Student: The target is an addiction module antitoxin from Gammaproteobacteria: MNINFTDEFRQHVRRLGRRYRSIRGDLTSLLEQLEAGETPGDQIQGTGYTVYKARVKNSDARRGKTGGYRVIYYIQTESSVTLLAMYSKSDQADIGVEAVRRILGHHLERN

The starting design is a 63-residue minibinder: MSEEERRKKEERTRRALRLLNVLIALFPGFGDALKYVKKLYERYKDPELLEKALKRFKEEPSQ

Computed backbone of the complex, before any changes:
Amino acid sequence: MNINFTDEFRQHVRRLGRRYRSIRGDLTSLLEQLEAGETPGDQIQGTGYTVYKARVKNSDARRGKTGGYRVIYYIQTESSVTLLAMYSKSDQADIGVEAVRRILGHHLERN
Amino acid sequence: MSEEERRKKEERTRRALRLLNVLIALFPGFGDALKYVKKLYERYKDPELLEKALKRFKEEPSQ
């Protein structure tokens, strides 16, 4: 399984990495699952594409706090996925279907 | 080494290289070390070197 990502996703990772030193290891665990062909997370309906929201632990999260990262990705082809967005639930509410449609629309116009 | 063992080693290598390339692109602060490991692999063709680097990258503490 090939893994691609958008410039937006890279920017999200950079911003989160300034706050959370563990992001490298936490995100790598998801990348290993995707490379192996697994599709972790819950499917987001209503986008017109096969989109998932994966929950990724935040190893820097302090005890007693809920949340972790969310990673949005979609099945681009039979052998490829594309990472679209990443955020911490501590920093913002979960992304909705309309926001996902907007991200997808922006990505697809450039490809 | 049997032909099957060689095929499995090549597949392990391909997976490790794909993951390494994604990590280099996402984490440029560690990209020099990962690029060096990739160059060593290309010269010596040892998938264990790549896998050890990925394991350390994943398991490295917050310090």
């Amino acid at each position: 399984m090939n893994i691609n990502f958008t410039d937006e996703f890279r920017q999200h990772v950079r911003r989160l990495g300034r706050r959370y030193r563990s992001i490298r290891g936490d995100l790598t665990s998801l990348l290993e699952q995707l490379e192996a062909g697994e599709t972790p997370g819950d499917q987001i309906q209503g986008t017109g594409y096969t989109v998932y929201k994966a929950r990724v632990k935040n190893s820097d999260a302090r005890r007693g706090k809920t949340g972790g990262y969310r990673v949005i990705y979609y099945i681009q082809t039979e052998s490829s996925v594309t990472l679209l967005a990443m955020y911490s639930k501590s920093d913002q509410a979960d992304i909705g279907v309309e926001a996902v449609r907007r991200i997808l629309g922006h990505h697809l116009e450039r490809n | 080494m049997s032909e099957e063992e060689r095929r499995k080693k090549e597949e392990r290598t391909r997976r490790a290289l794909r993951l390494l390339n994604v990590l280099i692109a996402l984490f440029p602060g560690f990209g020099d070390a990962l690029k060096y490991v990739k160059k060593l692999y290309e010269r010596y063709k040892d998938p264990e070197l790549l896998e050890k680097a990925l394991k350390r990258f994943k398991e490295e503490p917050s310090q």

Where do they meet?

Tutor: The binder's first helix and following loop lay Leu19, Val22, Leu26 and Phe27 across a hydrophobic patch that includes target Phe5, Phe9, Val13, Leu27 and Leu31. Binder Phe30 and Phe57 lie against target Arg24, while binder Arg18 and Lys58 form salt bridges with target Glu35 and Glu32, respectively. All structures and substitution effects here come from computational prediction, not measurement.

Student: With that design as the template, what does p.Phe27Leu/p.Phe57Met do?

Tutor: It is predicted to be strongly deleterious. In the template, Phe27 touches target Val13, Ile23, Arg24 and Leu27, and Phe57 makes a backbone hydrogen bond to that arginine. The variant cannot be placed reliably, suggesting that one or both rings matter.

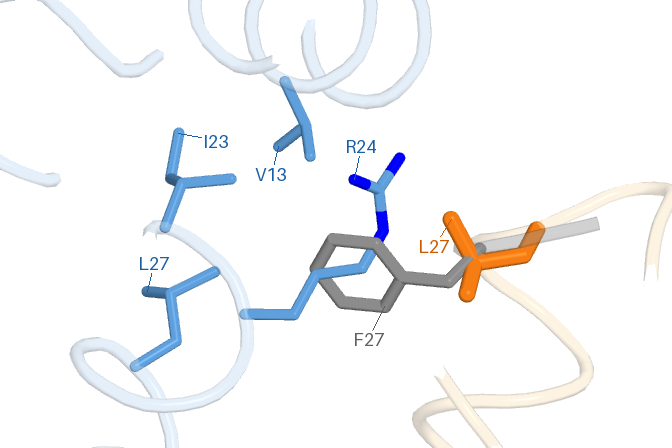
Binder p.Phe27Leu beside target Val13, Ile23, Arg24 and Leu27, with the old side chain gray, the new one orange and target residues blue. Only one of the repeated predictions is pictured each time, with dashes for its possible hydrogen bonds; a bond that most other predictions lack is treated as absent in the text.

Student: And p.Leu26Pro/p.Glu60Asp?

Tutor: This is computed to be highly unfavorable, with no dependable binding mode. Leu26 normally rests on target Phe5, Phe9 and Arg10, whereas binder Glu60 is peripheral. Proline may distort the first helix, though its effect isn't isolated.

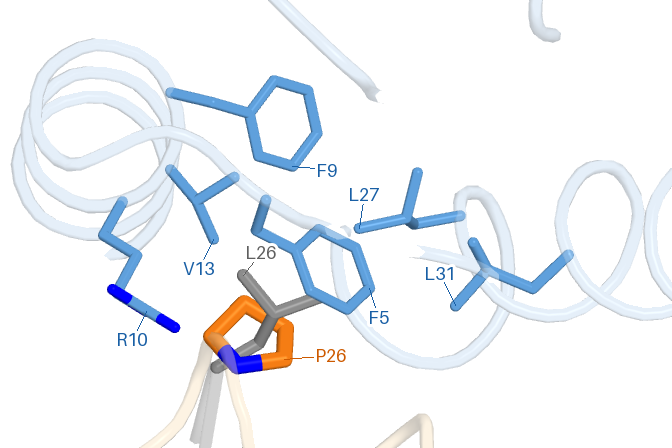
Binder p.Leu26Pro with target Phe5, Phe9, Arg10, Val13, Leu27 and Leu31.

Student: What about p.Ser62Phe?

Tutor: It is predicted to be neutral, so the template stays. This tail position keeps target Arg21 and adds Arg24, but binder Phe27 loses target Leu27, perhaps offsetting the gain.

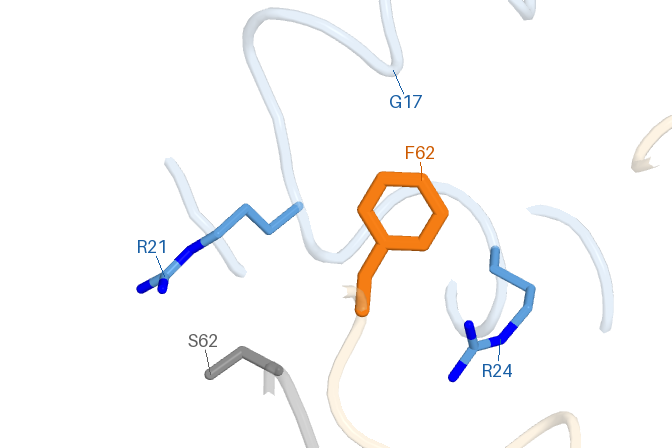
Binder p.Ser62Phe with target Gly17, Arg21 and Arg24.

Student: How does p.Phe27Lys/p.Phe30Glu/p.Phe57Tyr/p.Gln63Glu fare?

Tutor: That variant is predicted to bind far more weakly, and its placement is uncertain. One plausible cost is putting charged lysine where Phe27 meets the target's hydrophobic patch.

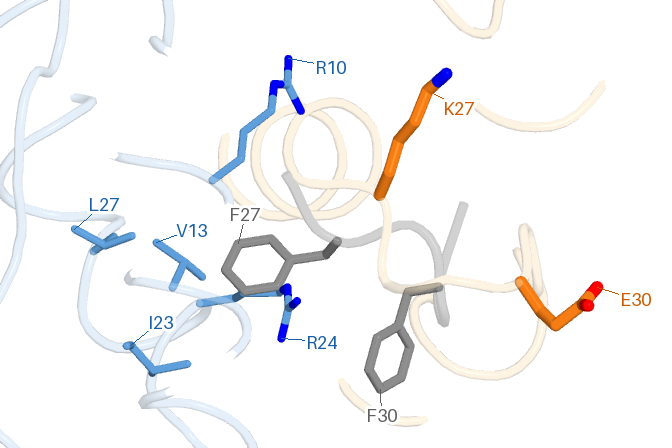
Binder p.Phe27Lys/p.Phe30Glu with target Arg10, Val13, Ile23, Arg24 and Leu27.

Student: And p.Ala25Gly/p.Phe30Asp?

Tutor: The pair is predicted to be beneficial and becomes the template. Asp30 still lies against target Arg24 and adds a salt bridge that phenylalanine cannot make. Binder Gly25 only grazes target Phe5, where alanine sat snugly. Charge pairing is the likelier explanation, but the two substitutions aren't separated.

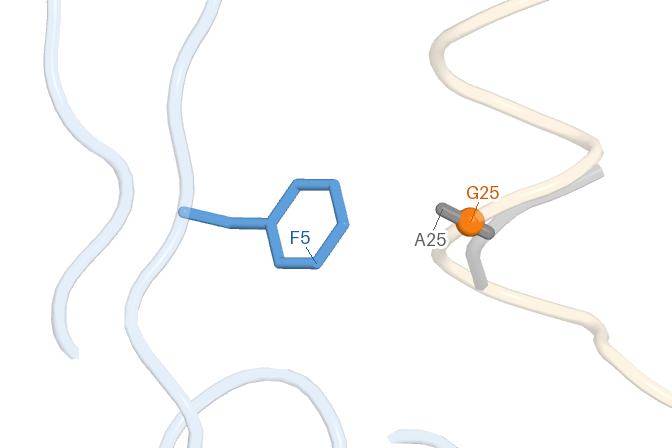
Binder p.Ala25Gly with target Phe5.

Student: What happens with p.Lys58Asn?

Tutor: It is computed to be unfavorable. Asparagine, in the third helix, gains a hydrogen bond to target Thr28 but gives up the salt bridge to target Glu32. The longer, charged side chain seems more valuable.

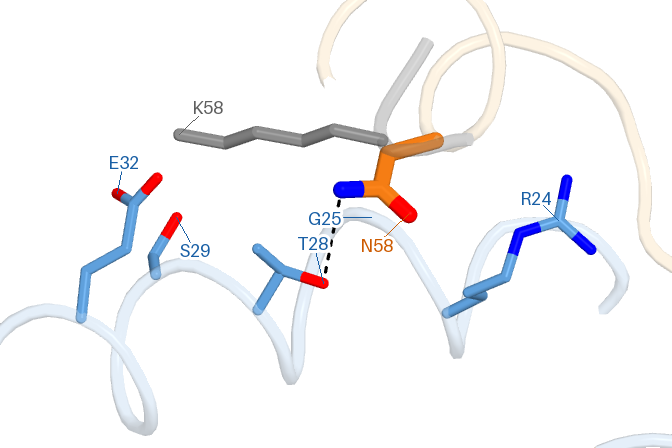
Binder p.Lys58Asn with target Arg24, Gly25, Thr28, Ser29 and Glu32.

Student: And p.Leu54Ile?

Tutor: This variant is predicted to bind more tightly and is the new template. Leucine has no lasting target contact, and isoleucine merely brushes target Thr28 and Glu32 from the third helix, so the contacts hardly explain the gain.

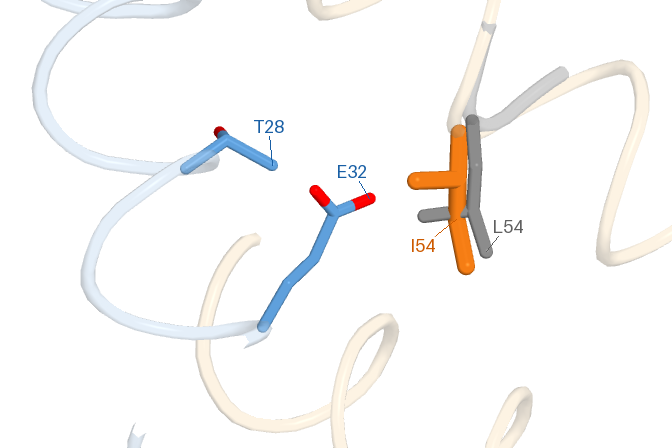
Binder p.Leu54Ile with target Thr28 and Glu32.

Student: What of p.Leu19Gln/p.Phe27Val/p.Asp30Tyr/p.Glu60Tyr?

Tutor: It is predicted to be severely deleterious, and no reliable complex emerges. It puts a polar residue where Leu19 meets target Leu31, shrinks binder Phe27 and removes acids near target Arg24. Any of these could contribute.

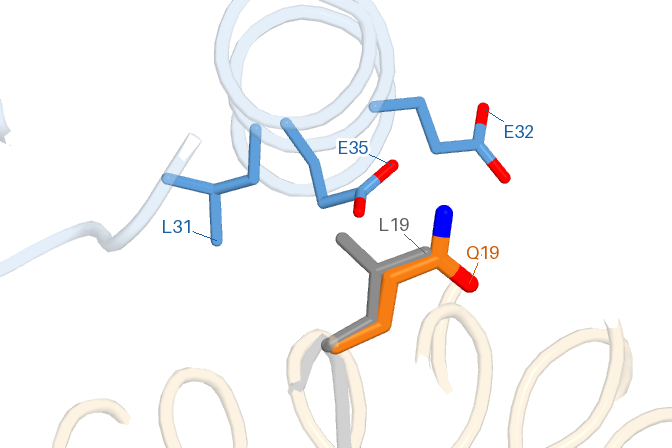
Binder p.Leu19Gln with target Leu31, Glu32 and Glu35.

Student: And p.Leu26Ile/p.Glu60Gln?

Tutor: The prediction is neutral, and neither is kept. Ile26 holds target Phe5 and Phe9 and also reaches Val13 and Leu27, but binder Val22 loses target Phe5. Position 60 stays at the fringe.

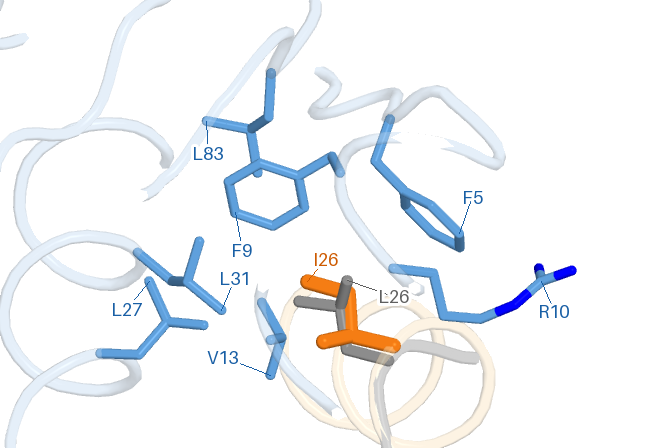
Binder p.Leu26Ile amid target residues including Phe5, Phe9, Val13 and Leu27.

Student: What does p.Phe57Gln do?

Tutor: It is computed to be very unfavorable. Glutamine retains neither the packing nor the backbone hydrogen bond with target Arg24, and neighboring binder Lys58 loses packing too. The ring probably seats this end of the third helix.

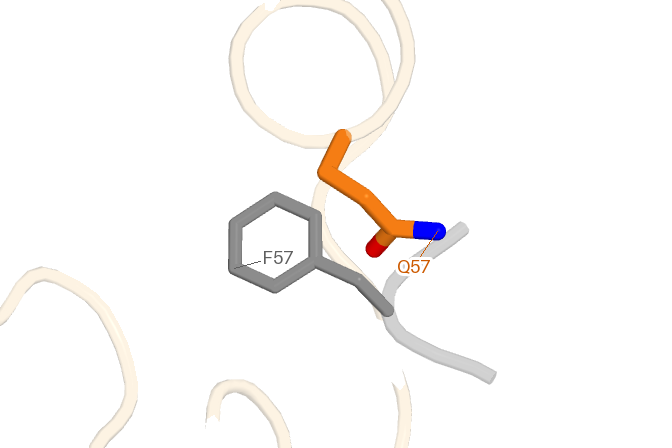
Binder p.Phe57Gln, with the template laid onto the variant's pose.

Student: And p.Arg18Leu/p.Phe27Tyr/p.Phe57Tyr/p.Ser62Thr?

Tutor: Much weaker binding is predicted, without a trustworthy arrangement. Leucine cannot replace Arg18's salt bridge to target Glu35, and both phenylalanines acquire hydroxyls that may fit poorly. Threonine might also disturb Ser62's backbone hydrogen bonds with target Arg21. The blame can't be apportioned.

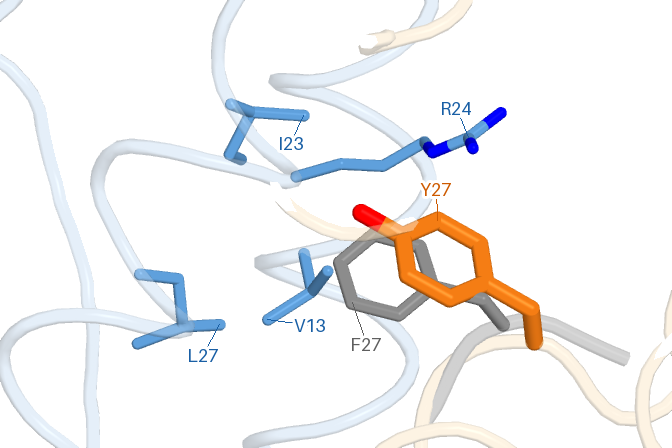
Binder p.Phe27Tyr with target Val13, Ile23, Arg24 and Leu27.

Student: How about p.Leu23Ile/p.Asp30Glu/p.Ile54Leu/p.Pro61Asn?

Tutor: Together they are predicted to be strongly deleterious. Glu30 preserves the salt bridge to target Arg24, but binder positions 57 and 61 lose their backbone hydrogen bonds to it, perhaps because proline had stiffened the tail. Binder position 23 also loosens from target Thr28, and the helpful Ile54 is reverted.

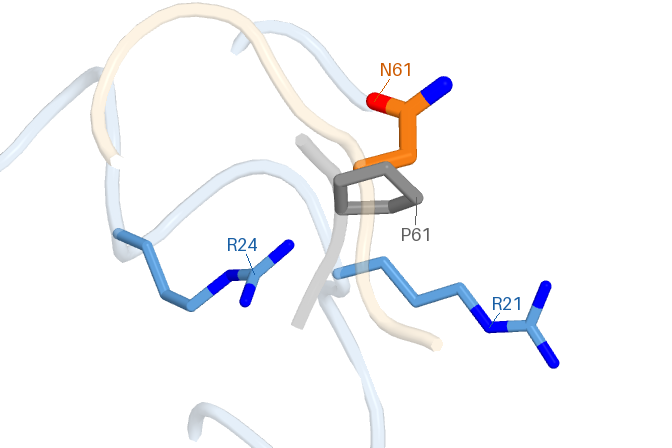
Binder p.Pro61Asn with target Arg21 and Arg24.

Student: And p.Arg15Tyr/p.Gly25Ser/p.Phe27Ile/p.Phe57Glu?

Tutor: This set is computed to be highly unfavorable, leaving the binder's position unresolved. It removes both rings that meet target Arg24, plus the charge pairing binder Arg15 with target Glu35, so several losses may combine.

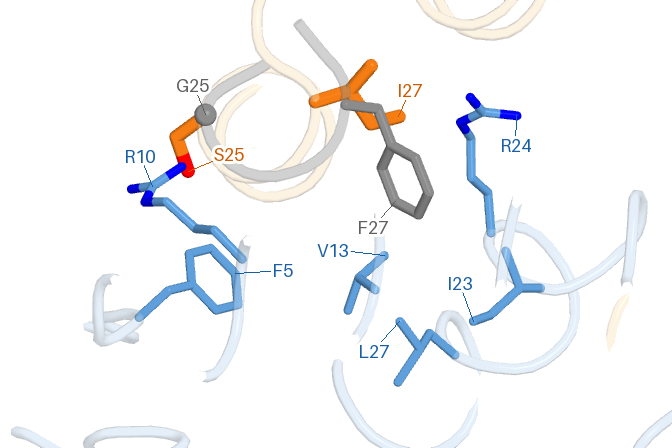
Binder p.Gly25Ser/p.Phe27Ile with target Phe5, Arg10, Val13, Ile23, Arg24 and Leu27.

Student: What about p.Phe57Glu alone?

Tutor: That variant is predicted to bind much more weakly. An acid might seem a natural partner for target Arg24, yet Glu57 finds no stable contact. As with glutamine, this suggests the position needs a broad nonpolar face against the arginine.

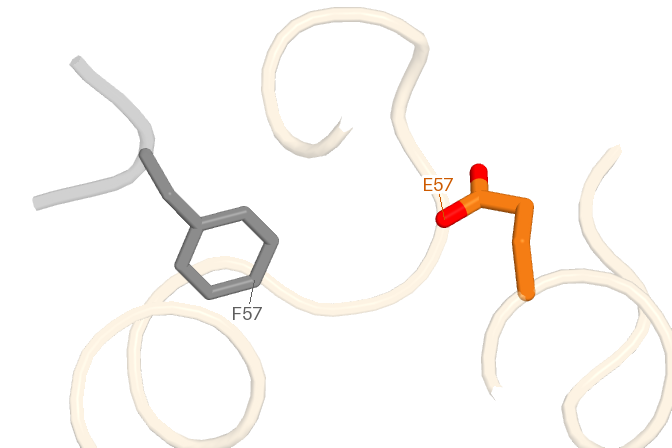
Binder p.Phe57Glu, with the template laid onto the variant's pose.

Student: And p.Arg15Lys?

Tutor: It is predicted to be neutral and isn't adopted. Lysine still touches target Glu35 from the first helix but without the salt bridge, so that particular bridge appears dispensable.

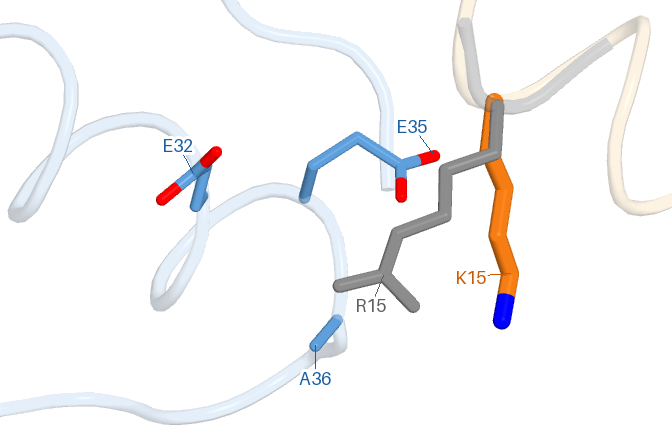
Binder p.Arg15Lys with target Glu32, Glu35 and Ala36.

Student: What comes of p.Phe27Met/p.Gln63Ile?

Tutor: The pair is computed to be unfavorable. Methionine lets go of target Val13 and Leu27 and only skims Arg24, while binder Leu19 loses target Leu31. Terminal Ile63 makes little contact, so the missing ring is the likelier cause.

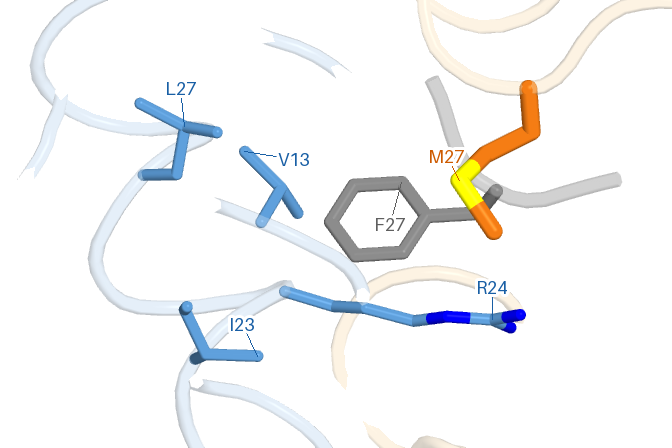
Binder p.Phe27Met with target Val13, Ile23, Arg24 and Leu27.

Student: And p.Lys9Arg/p.Glu11Arg/p.Leu26Ile/p.Tyr36Arg?

Tutor: This variant is computed to be favorable and becomes the template. Ile26 adds target Val13 to Phe5 and Phe9, and binder Leu23 and Pro28 gain target Leu31 and Arg10, respectively. None of the new arginines consistently touches the target. Since Ile26 also appears in a neutral variant, it can't take sole credit; the arginines may act indirectly.

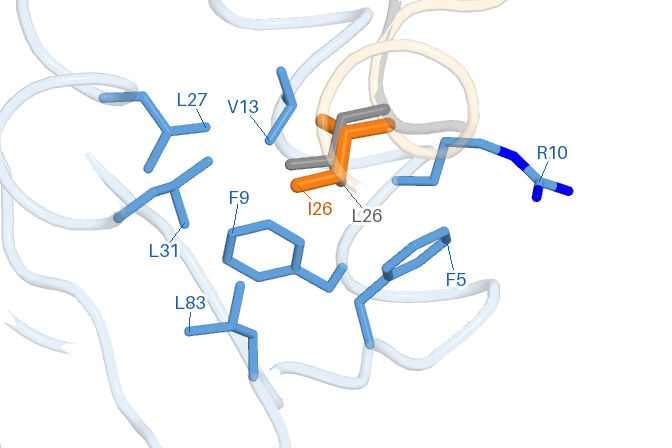
Binder p.Leu26Ile amid target residues including Phe5, Phe9, Arg10 and Val13.

Student: How does p.Ser62Tyr do?

Tutor: It is predicted to be deleterious. Tyrosine keeps the backbone hydrogen bonds with target Arg21 and adds packing against target Gly17 and Ile23, while binder Pro28 loses target Arg10. These contacts don't clearly explain the decline.

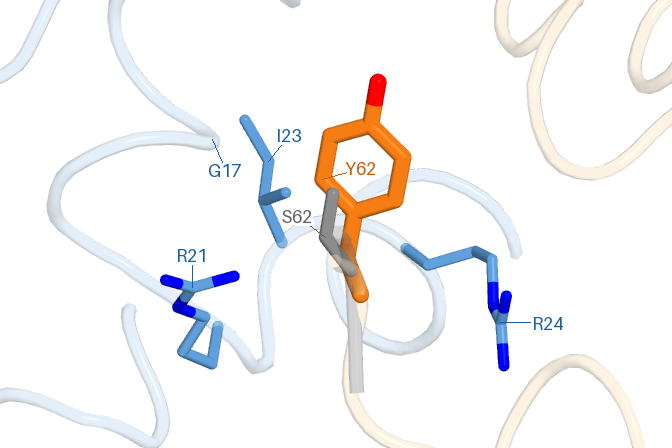
Binder p.Ser62Tyr with target Gly17, Arg21, Ile23 and Arg24.

Student: And p.Ile26Tyr?

Tutor: Far weaker binding is predicted. Tyrosine additionally reaches target Arg10 and Leu27, but binder Phe27 loses target Val13 and binder Leu23 loses target Leu31. The bulky, polar-tipped ring may displace its neighbors.

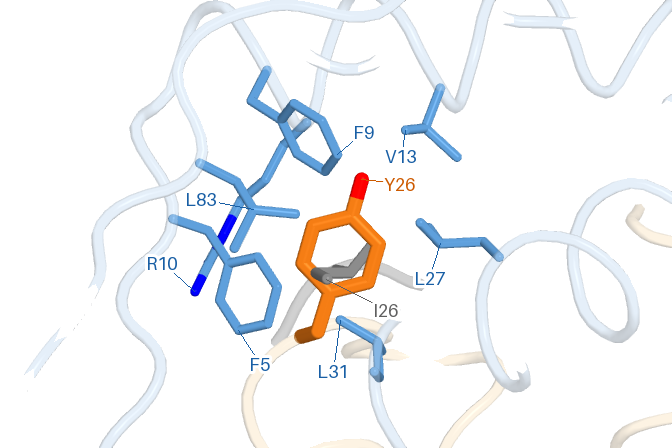
Binder p.Ile26Tyr amid target residues including Phe5, Phe9, Arg10, Val13 and Leu27.

Student: Which design is best overall?

Tutor: The one carrying p.Lys9Arg/p.Glu11Arg/p.Ala25Gly/p.Leu26Ile/p.Phe30Asp/p.Tyr36Arg/p.Leu54Ile. It has a confidently modelled interface and is predicted to bind far more tightly than the starting design. Its sequence is: MSEEERRKRERRTRRALRLLNVLIGIFPGDGDALKRVKKLYERYKDPELLEKAIKRFKEEPSQ

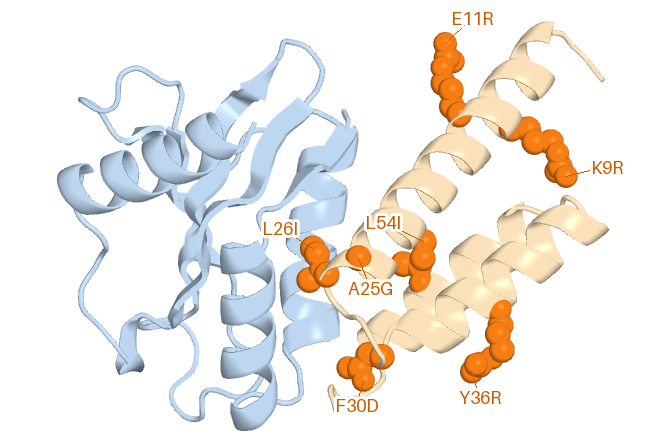
The final complex, with the target pale blue, the binder pale orange and side chains that differ from the start as orange spheres.

Student: So what does this target want from a binder?

Tutor: The predictions favor a hydrophobic center with complementary charges around it. On the binder, that means leucine or isoleucine at 26 and phenylalanine at 27, supported by Leu19, Val22 and Leu23. Target Arg24 is best met by phenylalanine at binder position 57 and, apparently, an acid at 30, with backbone hydrogen bonds from the tail. Binder Lys58 and Arg18 answer target Glu32 and Glu35, and isoleucine is preferred to leucine at binder position 54.

They argue against glutamine or glutamate at 57, asparagine at 58, and tyrosine at 26 or 62, despite its extra contacts. Proline at 26 and replacements for Phe27 also look best avoided, although that evidence comes only from combined substitutions.